Researcher: A lysine at the end of a glycine-rich loop marks our site on TsaE, a tRNA threonylcarbamoyladenosine biosynthesis protein from Tissierellia bacterium.

The target is: MEYRSRSLEDTKQLAQAMAKKRPPIILLEGDLGAGKTTFTRFFAESLGITEPVTSPTFSIVKHYPEPVSFVHMDLYRIEDEEELYHIGFDDYLDADHVLIEWPEVAGDLLPENALRLSIRFDGDERVFEWEEADDPGL

The starting nanobody is: QVQLQESGGGLVQPGGSLRLSCAASGSLSDNTAVGWYRQVPGKERELVATIIGRRYTRFADSARGRFTISRGNAKNTVYLQMNNLKPEDTAVYYCWSVDVEDDDLATWGQGTQVTVSS

A model of the two together, with the target as the first chain:
Amino acid sequence: MEYRSRSLEDTKQLAQAMAKKRPPIILLEGDLGAGKTTFTRFFAESLGITEPVTSPTFSIVKHYPEPVSFVHMDLYRIEDEEELYHIGFDDYLDADHVLIEWPEVAGDLLPENALRLSIRFDGDERVFEWEEADDPGL
Amino acid sequence: QVQLQESGGGLVQPGGSLRLSCAASGSLSDNTAVGWYRQVPGKERELVATIIGRRYTRFADSARGRFTISRGNAKNTVYLQMNNLKPEDTAVYYCWSVDVEDDDLATWGQGTQVTVSS
Repeated sequence: MEYRSRSLEDTKQLAQAMAKKRPPIILLEGDLGAGKTTFTRFFAESLGITEPVTSPTFSIVKHYPEPVSFVHMDLYRIEDEEELYHIGFDDYLDADHVLIEWPEVAGDLLPENALRLSIRFDGDERVFEWEEADDPGL
Repeated sequence: QVQLQESGGGLVQPGGSLRLSCAASGSLSDNTAVGWYRQVPGKERELVATIIGRRYTRFADSARGRFTISRGNAKNTVYLQMNNLKPEDTAVYYCWSVDVEDDDLATWGQGTQVTVSS
């Protein structure tokens, strides 16, 4: 599946559509500046989260407990799986919804049934890609 | 709007070193990520190195151990030190920045050519 975004409104529409599917875990892949945190804000808003959603690049993890339990992670600063063990990565996966930016370092710790969403540049546009086979709710 | 200007590119022999500089027209906050990408014509841009704030660095596997990245806060400048250069490092190197809170608003420099040739 592929989606082209030309504006923040296009990205918001995708985030809303994904939130309606109620995926338990989303993995966001893509380079810096691709819009991962921006997508996450729209996604969380669609879940009903009213607290400002800010980047977890420095805190690694942020938890939003209401109205649903939402965990937002950024693994950019994590160098290996041992560091994930020390922060209690597996415990955070129990939230109602988990969104992980820069998930690649987690390797085998990532659930097999997670929704993988990649974002890339294509000129001035953003292209979002995902595989329906990886989404058990489709 | 912050503007970025690269410098320090040039022709160098294999095994040599170059230091690239990226000068920003305004302040780079601790929430600013700055990166270096490179591009060979006809190929995708490749991440080389990033620094967030003053200390959180990442490197592509091809650069790890040979390149370092640092930030001179007083000068609003980010440096890429490239050692033990190889012909496959030949590319246009772009400085790039984004605020981690507004990661759909990226700024790119104009690029500087690095050529590694005997």

Modeller: All structures and outcomes here are computed, with no experimental confirmation. Numbering runs sequentially along each chain, without an antibody scheme.

Researcher: Binder Thr50 and Arg58 hydrogen-bond to target Tyr76 and touch target Leu32 and Trp102, respectively. Does Thr50→Val + Arg58→Gly still hold on as well?

Modeller: No, it is predicted to hold less well. No reliable pose emerges, so lost hydrogen bonding is only a plausible explanation.

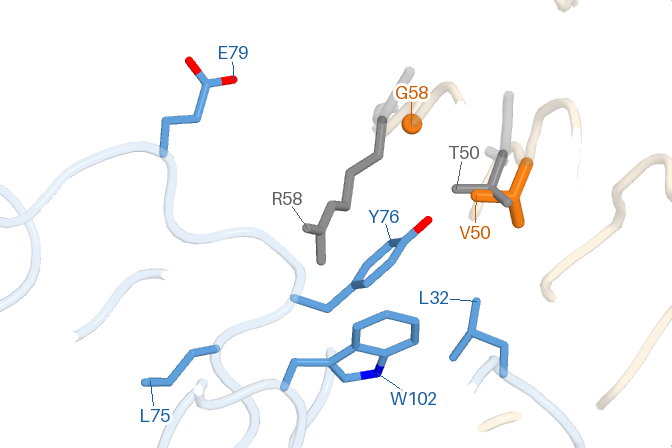
Thr50→Val + Arg58→Gly near target Leu32, Tyr76 and Trp102, with old side chains gray, new ones orange and target residues blue. These views use one predicted model apiece and draw its polar contacts as dashes; only those that persist from model to model count as bonds in the text.

Researcher: Binder Ile52 touches target Phe58 and Tyr76, while binder Asp103 hydrogen-bonds to the target backbone from Gly35 to Thr38. Is Ile52→Val + Asp103→Tyr an improvement or a liability?

Modeller: A predicted liability. The binder's placement is uncertain, and neither replacement can be blamed alone.

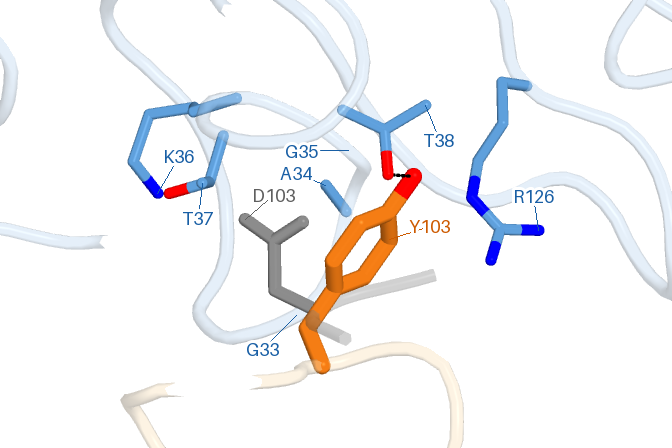
Asp103→Tyr beside target Gly33 through Thr38.

Researcher: Binder Tyr56 touches target Arg77 and, like Ile52, target Phe58. Your call on Ile52→Leu + Tyr56→Lys: keep, cut or indifferent?

Modeller: Indifferent; predicted binding is flat, so the parent, our best design so far, stays. Leucine retains both aromatic neighbours. Lysine touches target Tyr76 and Arg77 and forms a salt bridge with Glu79, perhaps offsetting the lost ring.

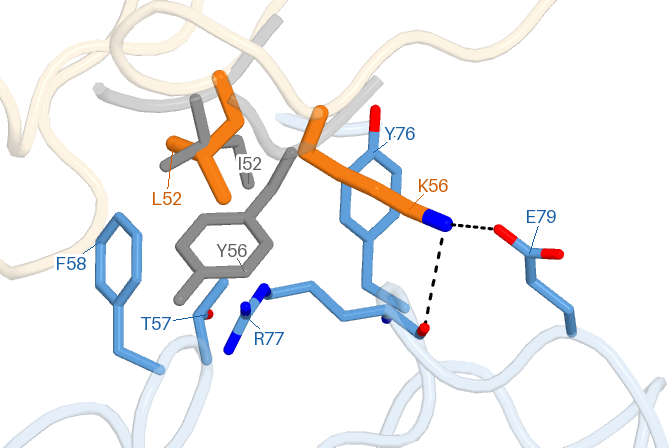
Ile52→Leu + Tyr56→Lys near target Phe58, Tyr76, Arg77 and Glu79.

Researcher: Binder Asp104, in CDR3, touches target Leu8 and hydrogen-bonds to Thr38. Does Asp104→Trp hold on as well?

Modeller: Yes, and even better in the prediction, making it the parent. Tryptophan lies against target Ser7, Leu8, Thr11 and Arg126, with a backbone hydrogen bond to Arg126. The broad ring probably covers enough surface to outweigh losing the Thr38 bond and binder Asp103's backbone bond to target Gly35.

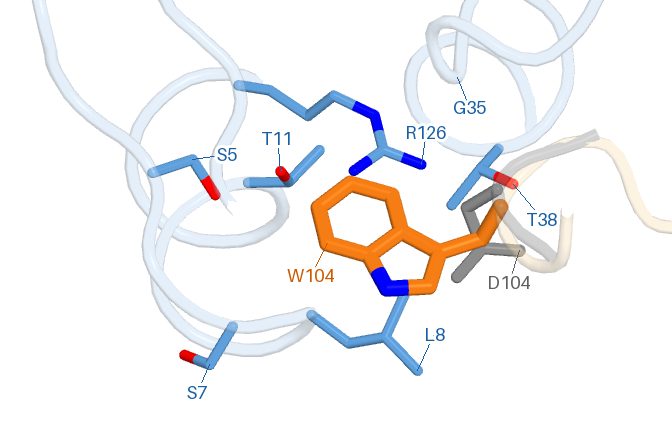
Asp104→Trp among target Ser7, Leu8, Thr11 and Arg126.

Researcher: In CDR2, Thr50 meets target Leu32 and Tyr76, and Ile52 meets target Thr57, Phe58 and Tyr76. Does Thr50→Asn + Ile52→Ser help or hurt?

Modeller: It hurts predicted binding. Both new residues reach only Tyr76, with asparagine preserving the hydrogen bond, so reduced nonpolar packing is the likely cost.

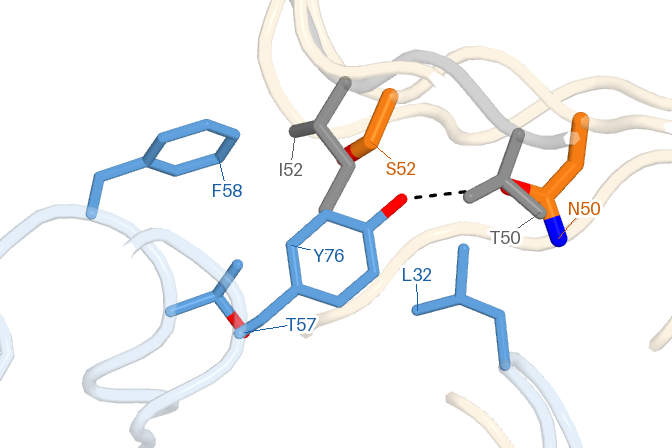
Thr50→Asn + Ile52→Ser near target Leu32, Thr57, Phe58 and Tyr76.

Researcher: Binder Val100 touches target Thr57, while binder Glu101 salt-bridges target Arg41 and contacts Thr54 and Ser55. Keep or cut Val100→Ser + Glu101→Met?

Modeller: Cut; modelled binding worsens. Serine grazes Ser55, and methionine retains only Thr54. The missing salt bridge, hydrogen bonds and valine packing could all contribute.

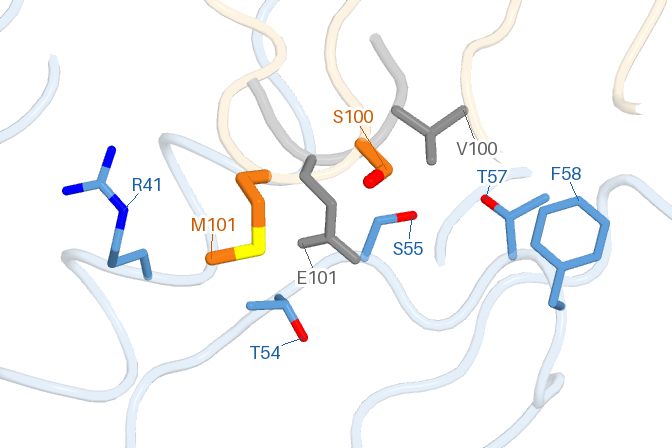
Val100→Ser + Glu101→Met near target Arg41, Thr54, Ser55 and Thr57.

Researcher: Binder Ile52 still lies against target Thr57, Phe58 and Tyr76, and binder Tyr56 hydrogen-bonds to target Arg77. Does Ile52→Leu + Tyr56→Glu match the parent's hold?

Modeller: It is predicted to hold better, and both replacements carry forward. Leucine touches both rings, and glutamate forms a salt bridge with Arg77. Charge pairing is a plausible reason, though this design doesn't isolate it.

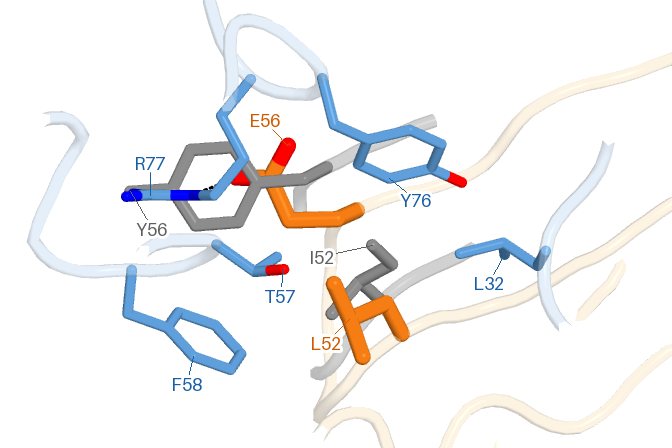
Ile52→Leu + Tyr56→Glu beside target Phe58, Tyr76 and Arg77.

Researcher: Ala33 in CDR1 only brushes target Leu32, and Ala106 in CDR3 has no consistent partner. Is Ala33→Phe + Ala106→Gln an improvement or a liability?

Modeller: A large predicted improvement, and the new parent. Phenylalanine nestles against target Leu32 and Tyr76, glutamine reaches target Gly33 and Phe121, and binder Asp103 regains its backbone bond to target Gly35. Both larger side chains may fill space that alanine leaves empty.

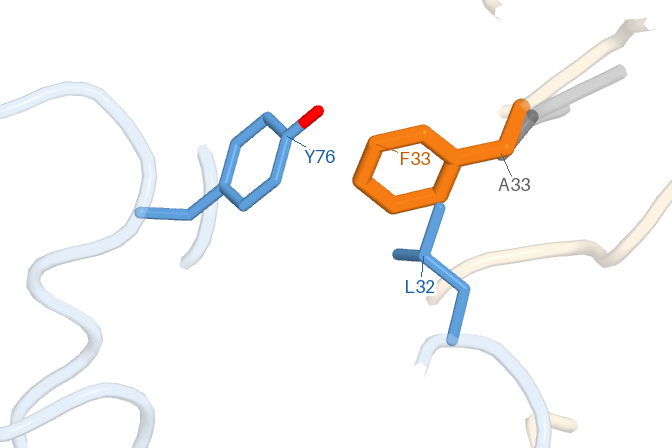
Ala33→Phe beside target Leu32 and Tyr76.

Researcher: Binder Val98 rests on target Gly33. What's your call on Val98→Leu?

Modeller: Indifferent; computed binding is about level, so valine stays. Leucine adds target Leu32, but binder Leu52 loses target Tyr76, possibly an even trade.

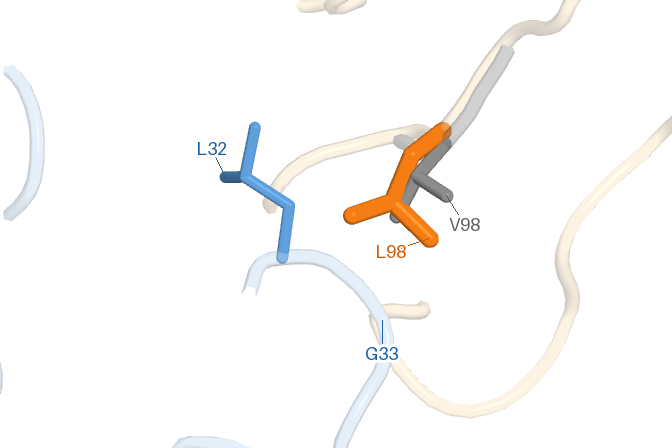
Val98→Leu beside target Leu32 and Gly33.

Researcher: Binder Phe33 touches target Leu32 and Tyr76, and binder Glu56 pairs with target Arg77. Does Phe33→Leu + Glu56→Pro hold on as well?

Modeller: No, its predicted hold is far weaker. Binder positions 33 and 52 both lose Tyr76, and proline finds no lasting contact. Lost ring packing and charge pairing probably outweigh the contacts gained nearby.

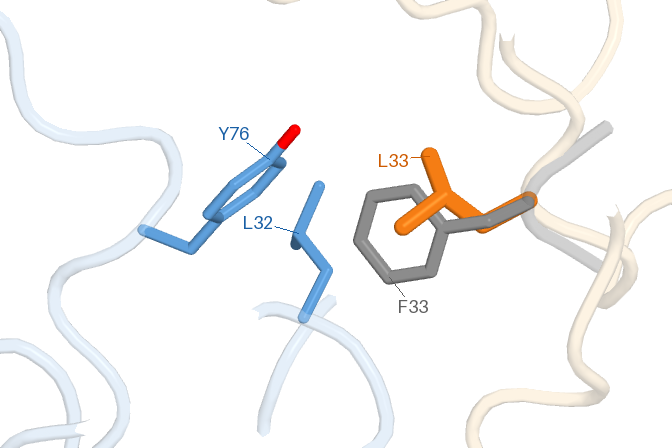
Phe33→Leu beside target Leu32 and Tyr76.

Researcher: Binder Asn31 touches target Phe58, while binder Arg58 lies against target Tyr76 and hydrogen-bonds to its backbone. Does Asn31→Phe + Arg58→Trp improve binding or hinder it?

Modeller: It hinders modelled binding. Phenylalanine keeps the same neighbour, but tryptophan scarcely reaches Tyr76, and binder Leu52 loses that contact. A rigid ring may be a poor substitute for arginine's flexible hydrogen-bond donor.

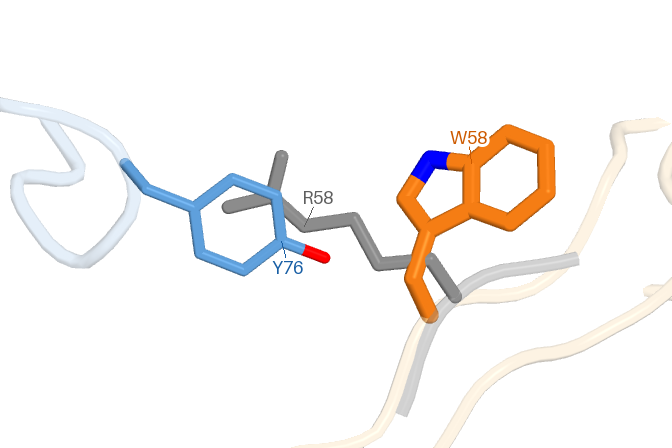
Arg58→Trp beside target Tyr76.

Researcher: Binder Phe33 and Leu52 together cover target Leu32, Phe58 and Tyr76. Keep or cut Phe33→Leu + Leu52→Ala?

Modeller: Cut; predicted binding falls sharply. The new leucine makes only glancing contacts, and alanine retains just Phe58. Shrinking both probably leaves this hydrophobic patch poorly covered.

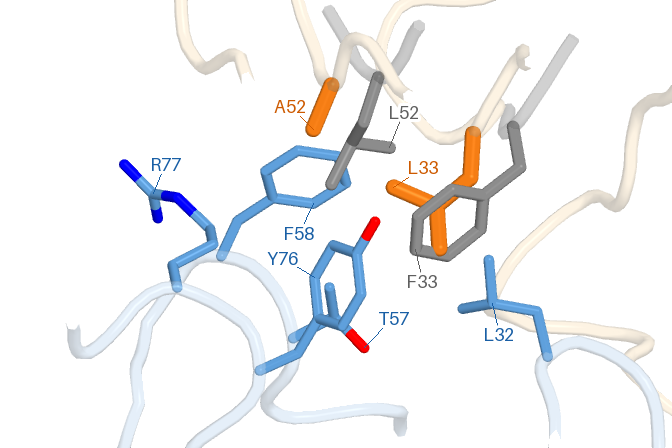
Phe33→Leu + Leu52→Ala near target Leu32, Phe58 and Tyr76.

Researcher: Binder Phe33 sits on target Leu32 and Tyr76, and binder Gln106 on target Gly33 and Phe121. Does Phe33→Tyr + Gln106→Asp preserve the hold?

Modeller: No, it is expected to hold far less well. Tyrosine keeps both neighbours, while aspartate has no stable contact. That suggests position 106 matters, but burying tyrosine's hydroxyl could also be costly.

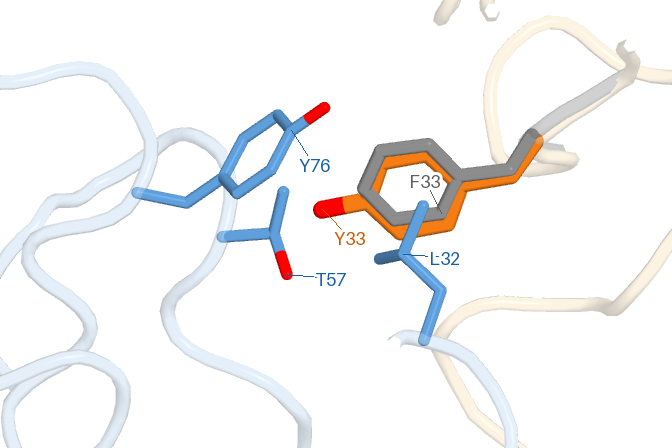
Phe33→Tyr near target Leu32, Thr57 and Tyr76.

Researcher: Binder Glu56 has its salt bridge to target Arg77. Is Glu56→Pro alone a benefit or a liability?

Modeller: A predicted liability. The bridge disappears, and binder Leu52 and Arg58 leave target Tyr76 as binder Thr57 meets it, suggesting that proline also rearranges CDR2. The loss is smaller than with Phe33→Leu included, implying that leucine adds its own penalty.

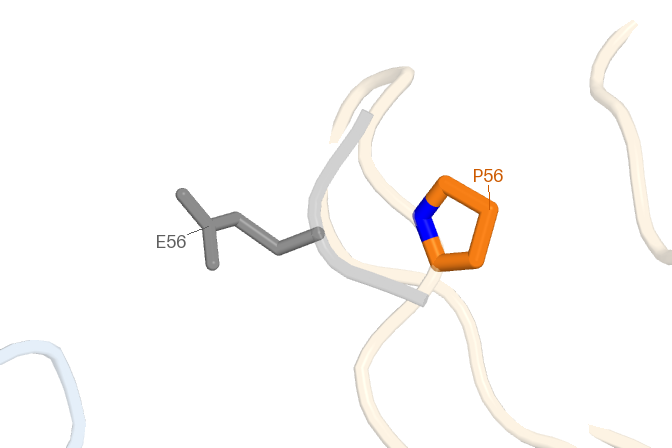
Glu56→Pro, with the old binder laid onto the new pose and no target residue close enough to draw.

Researcher: Binder Val100 touches target Ser55 and Thr57, and binder Asp103 bonds to the target backbone from Gly35 to Thr38. Your call on Val100→Ser + Asp103→Asn?

Modeller: Cut; computed binding is much worse. Serine only skims the target, yet asparagine keeps the backbone bonds, so contacts don't fully explain the size. Such loops typically cradle phosphate, so losing the negative charge may matter alongside the valine packing.

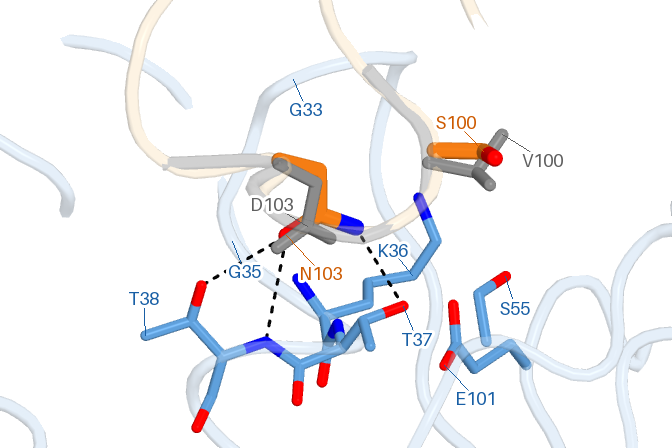
Val100→Ser + Asp103→Asn near target Gly35 through Thr38 and Ser55.

Researcher: Binder Phe33 spans target Leu32 and Tyr76. Does Phe33→Ser hold on as well?

Modeller: No, the predicted hold weakens. Serine hardly reaches Leu32 and misses Tyr76. This single replacement supports a role for the ring itself.

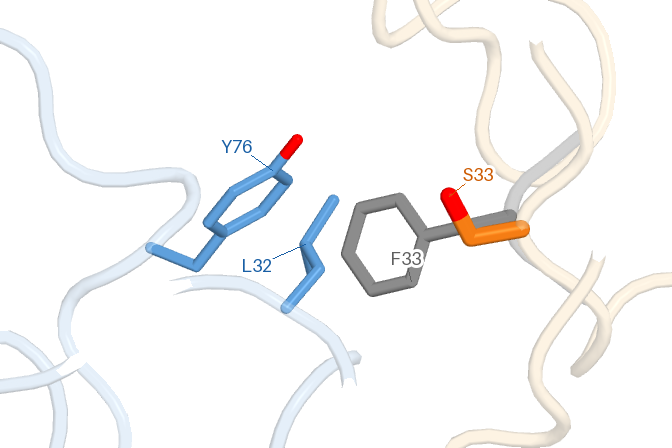
Phe33→Ser beside target Leu32 and Tyr76.

Researcher: Binder Asp103 hydrogen-bonds to target Thr38's side chain as well as that backbone stretch. Does Asp103→Val help or hurt?

Modeller: It hurts predicted binding greatly. Valine merely brushes target Gly33 and Thr38, probably because its nonpolar side chain cannot accept those hydrogen bonds.

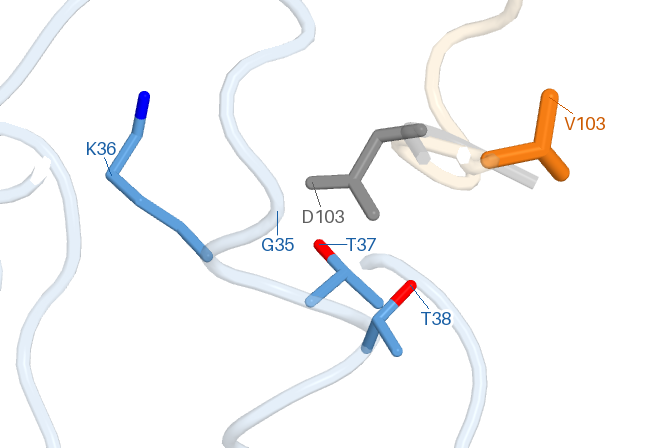
Asp103→Val beside target Gly35, Lys36, Thr37 and Thr38.

Researcher: Which design comes out best overall?

Modeller: The one carrying Ala33→Phe + Ile52→Leu + Tyr56→Glu + Asp104→Trp + Ala106→Gln. It is predicted to bind far better than the start, with a confidently modelled interface.

Its sequence is: QVQLQESGGGLVQPGGSLRLSCAASGSLSDNTFVGWYRQVPGKERELVATILGRRETRFADSARGRFTISRGNAKNTVYLQMNNLKPEDTAVYYCWSVDVEDDWLQTWGQGTQVTVSS

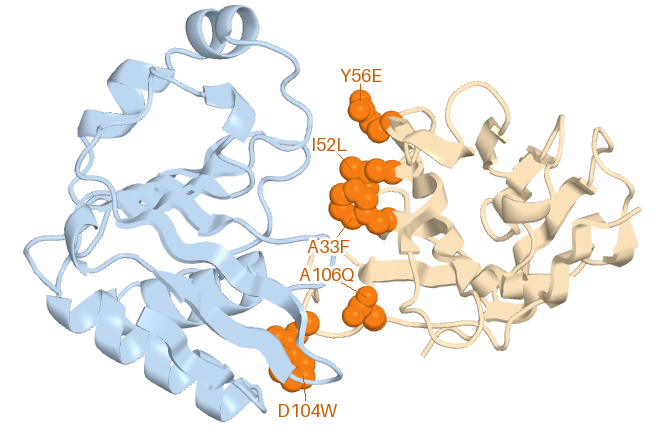
The final complex, with the target pale blue, the binder pale orange and side chains that differ from the start as orange spheres.

Researcher: So what does this target want from a binder?

Modeller: In CDR3, the predictions favor aspartate at 103 against the target's Gly35 to Thr38 backbone, and tryptophan at 104 over target Leu8 and Arg126. With evidence only from paired replacements, they also favor nonpolar Val100, acidic Glu101 facing target Arg41, and Gln106 reaching target Phe121.

Around target Leu32, Phe58 and Tyr76, they favor phenylalanine at binder position 33 and a sizeable aliphatic residue at 52, with binder Thr50 and Arg58 retained. Glutamate at 56 suits target Arg77.

They argue against shrinking the hydrophobic side chains, putting proline at 56 or giving up Asp103. Bulk alone is not enough, since leucine at 98 gains a neighbour without a predicted benefit.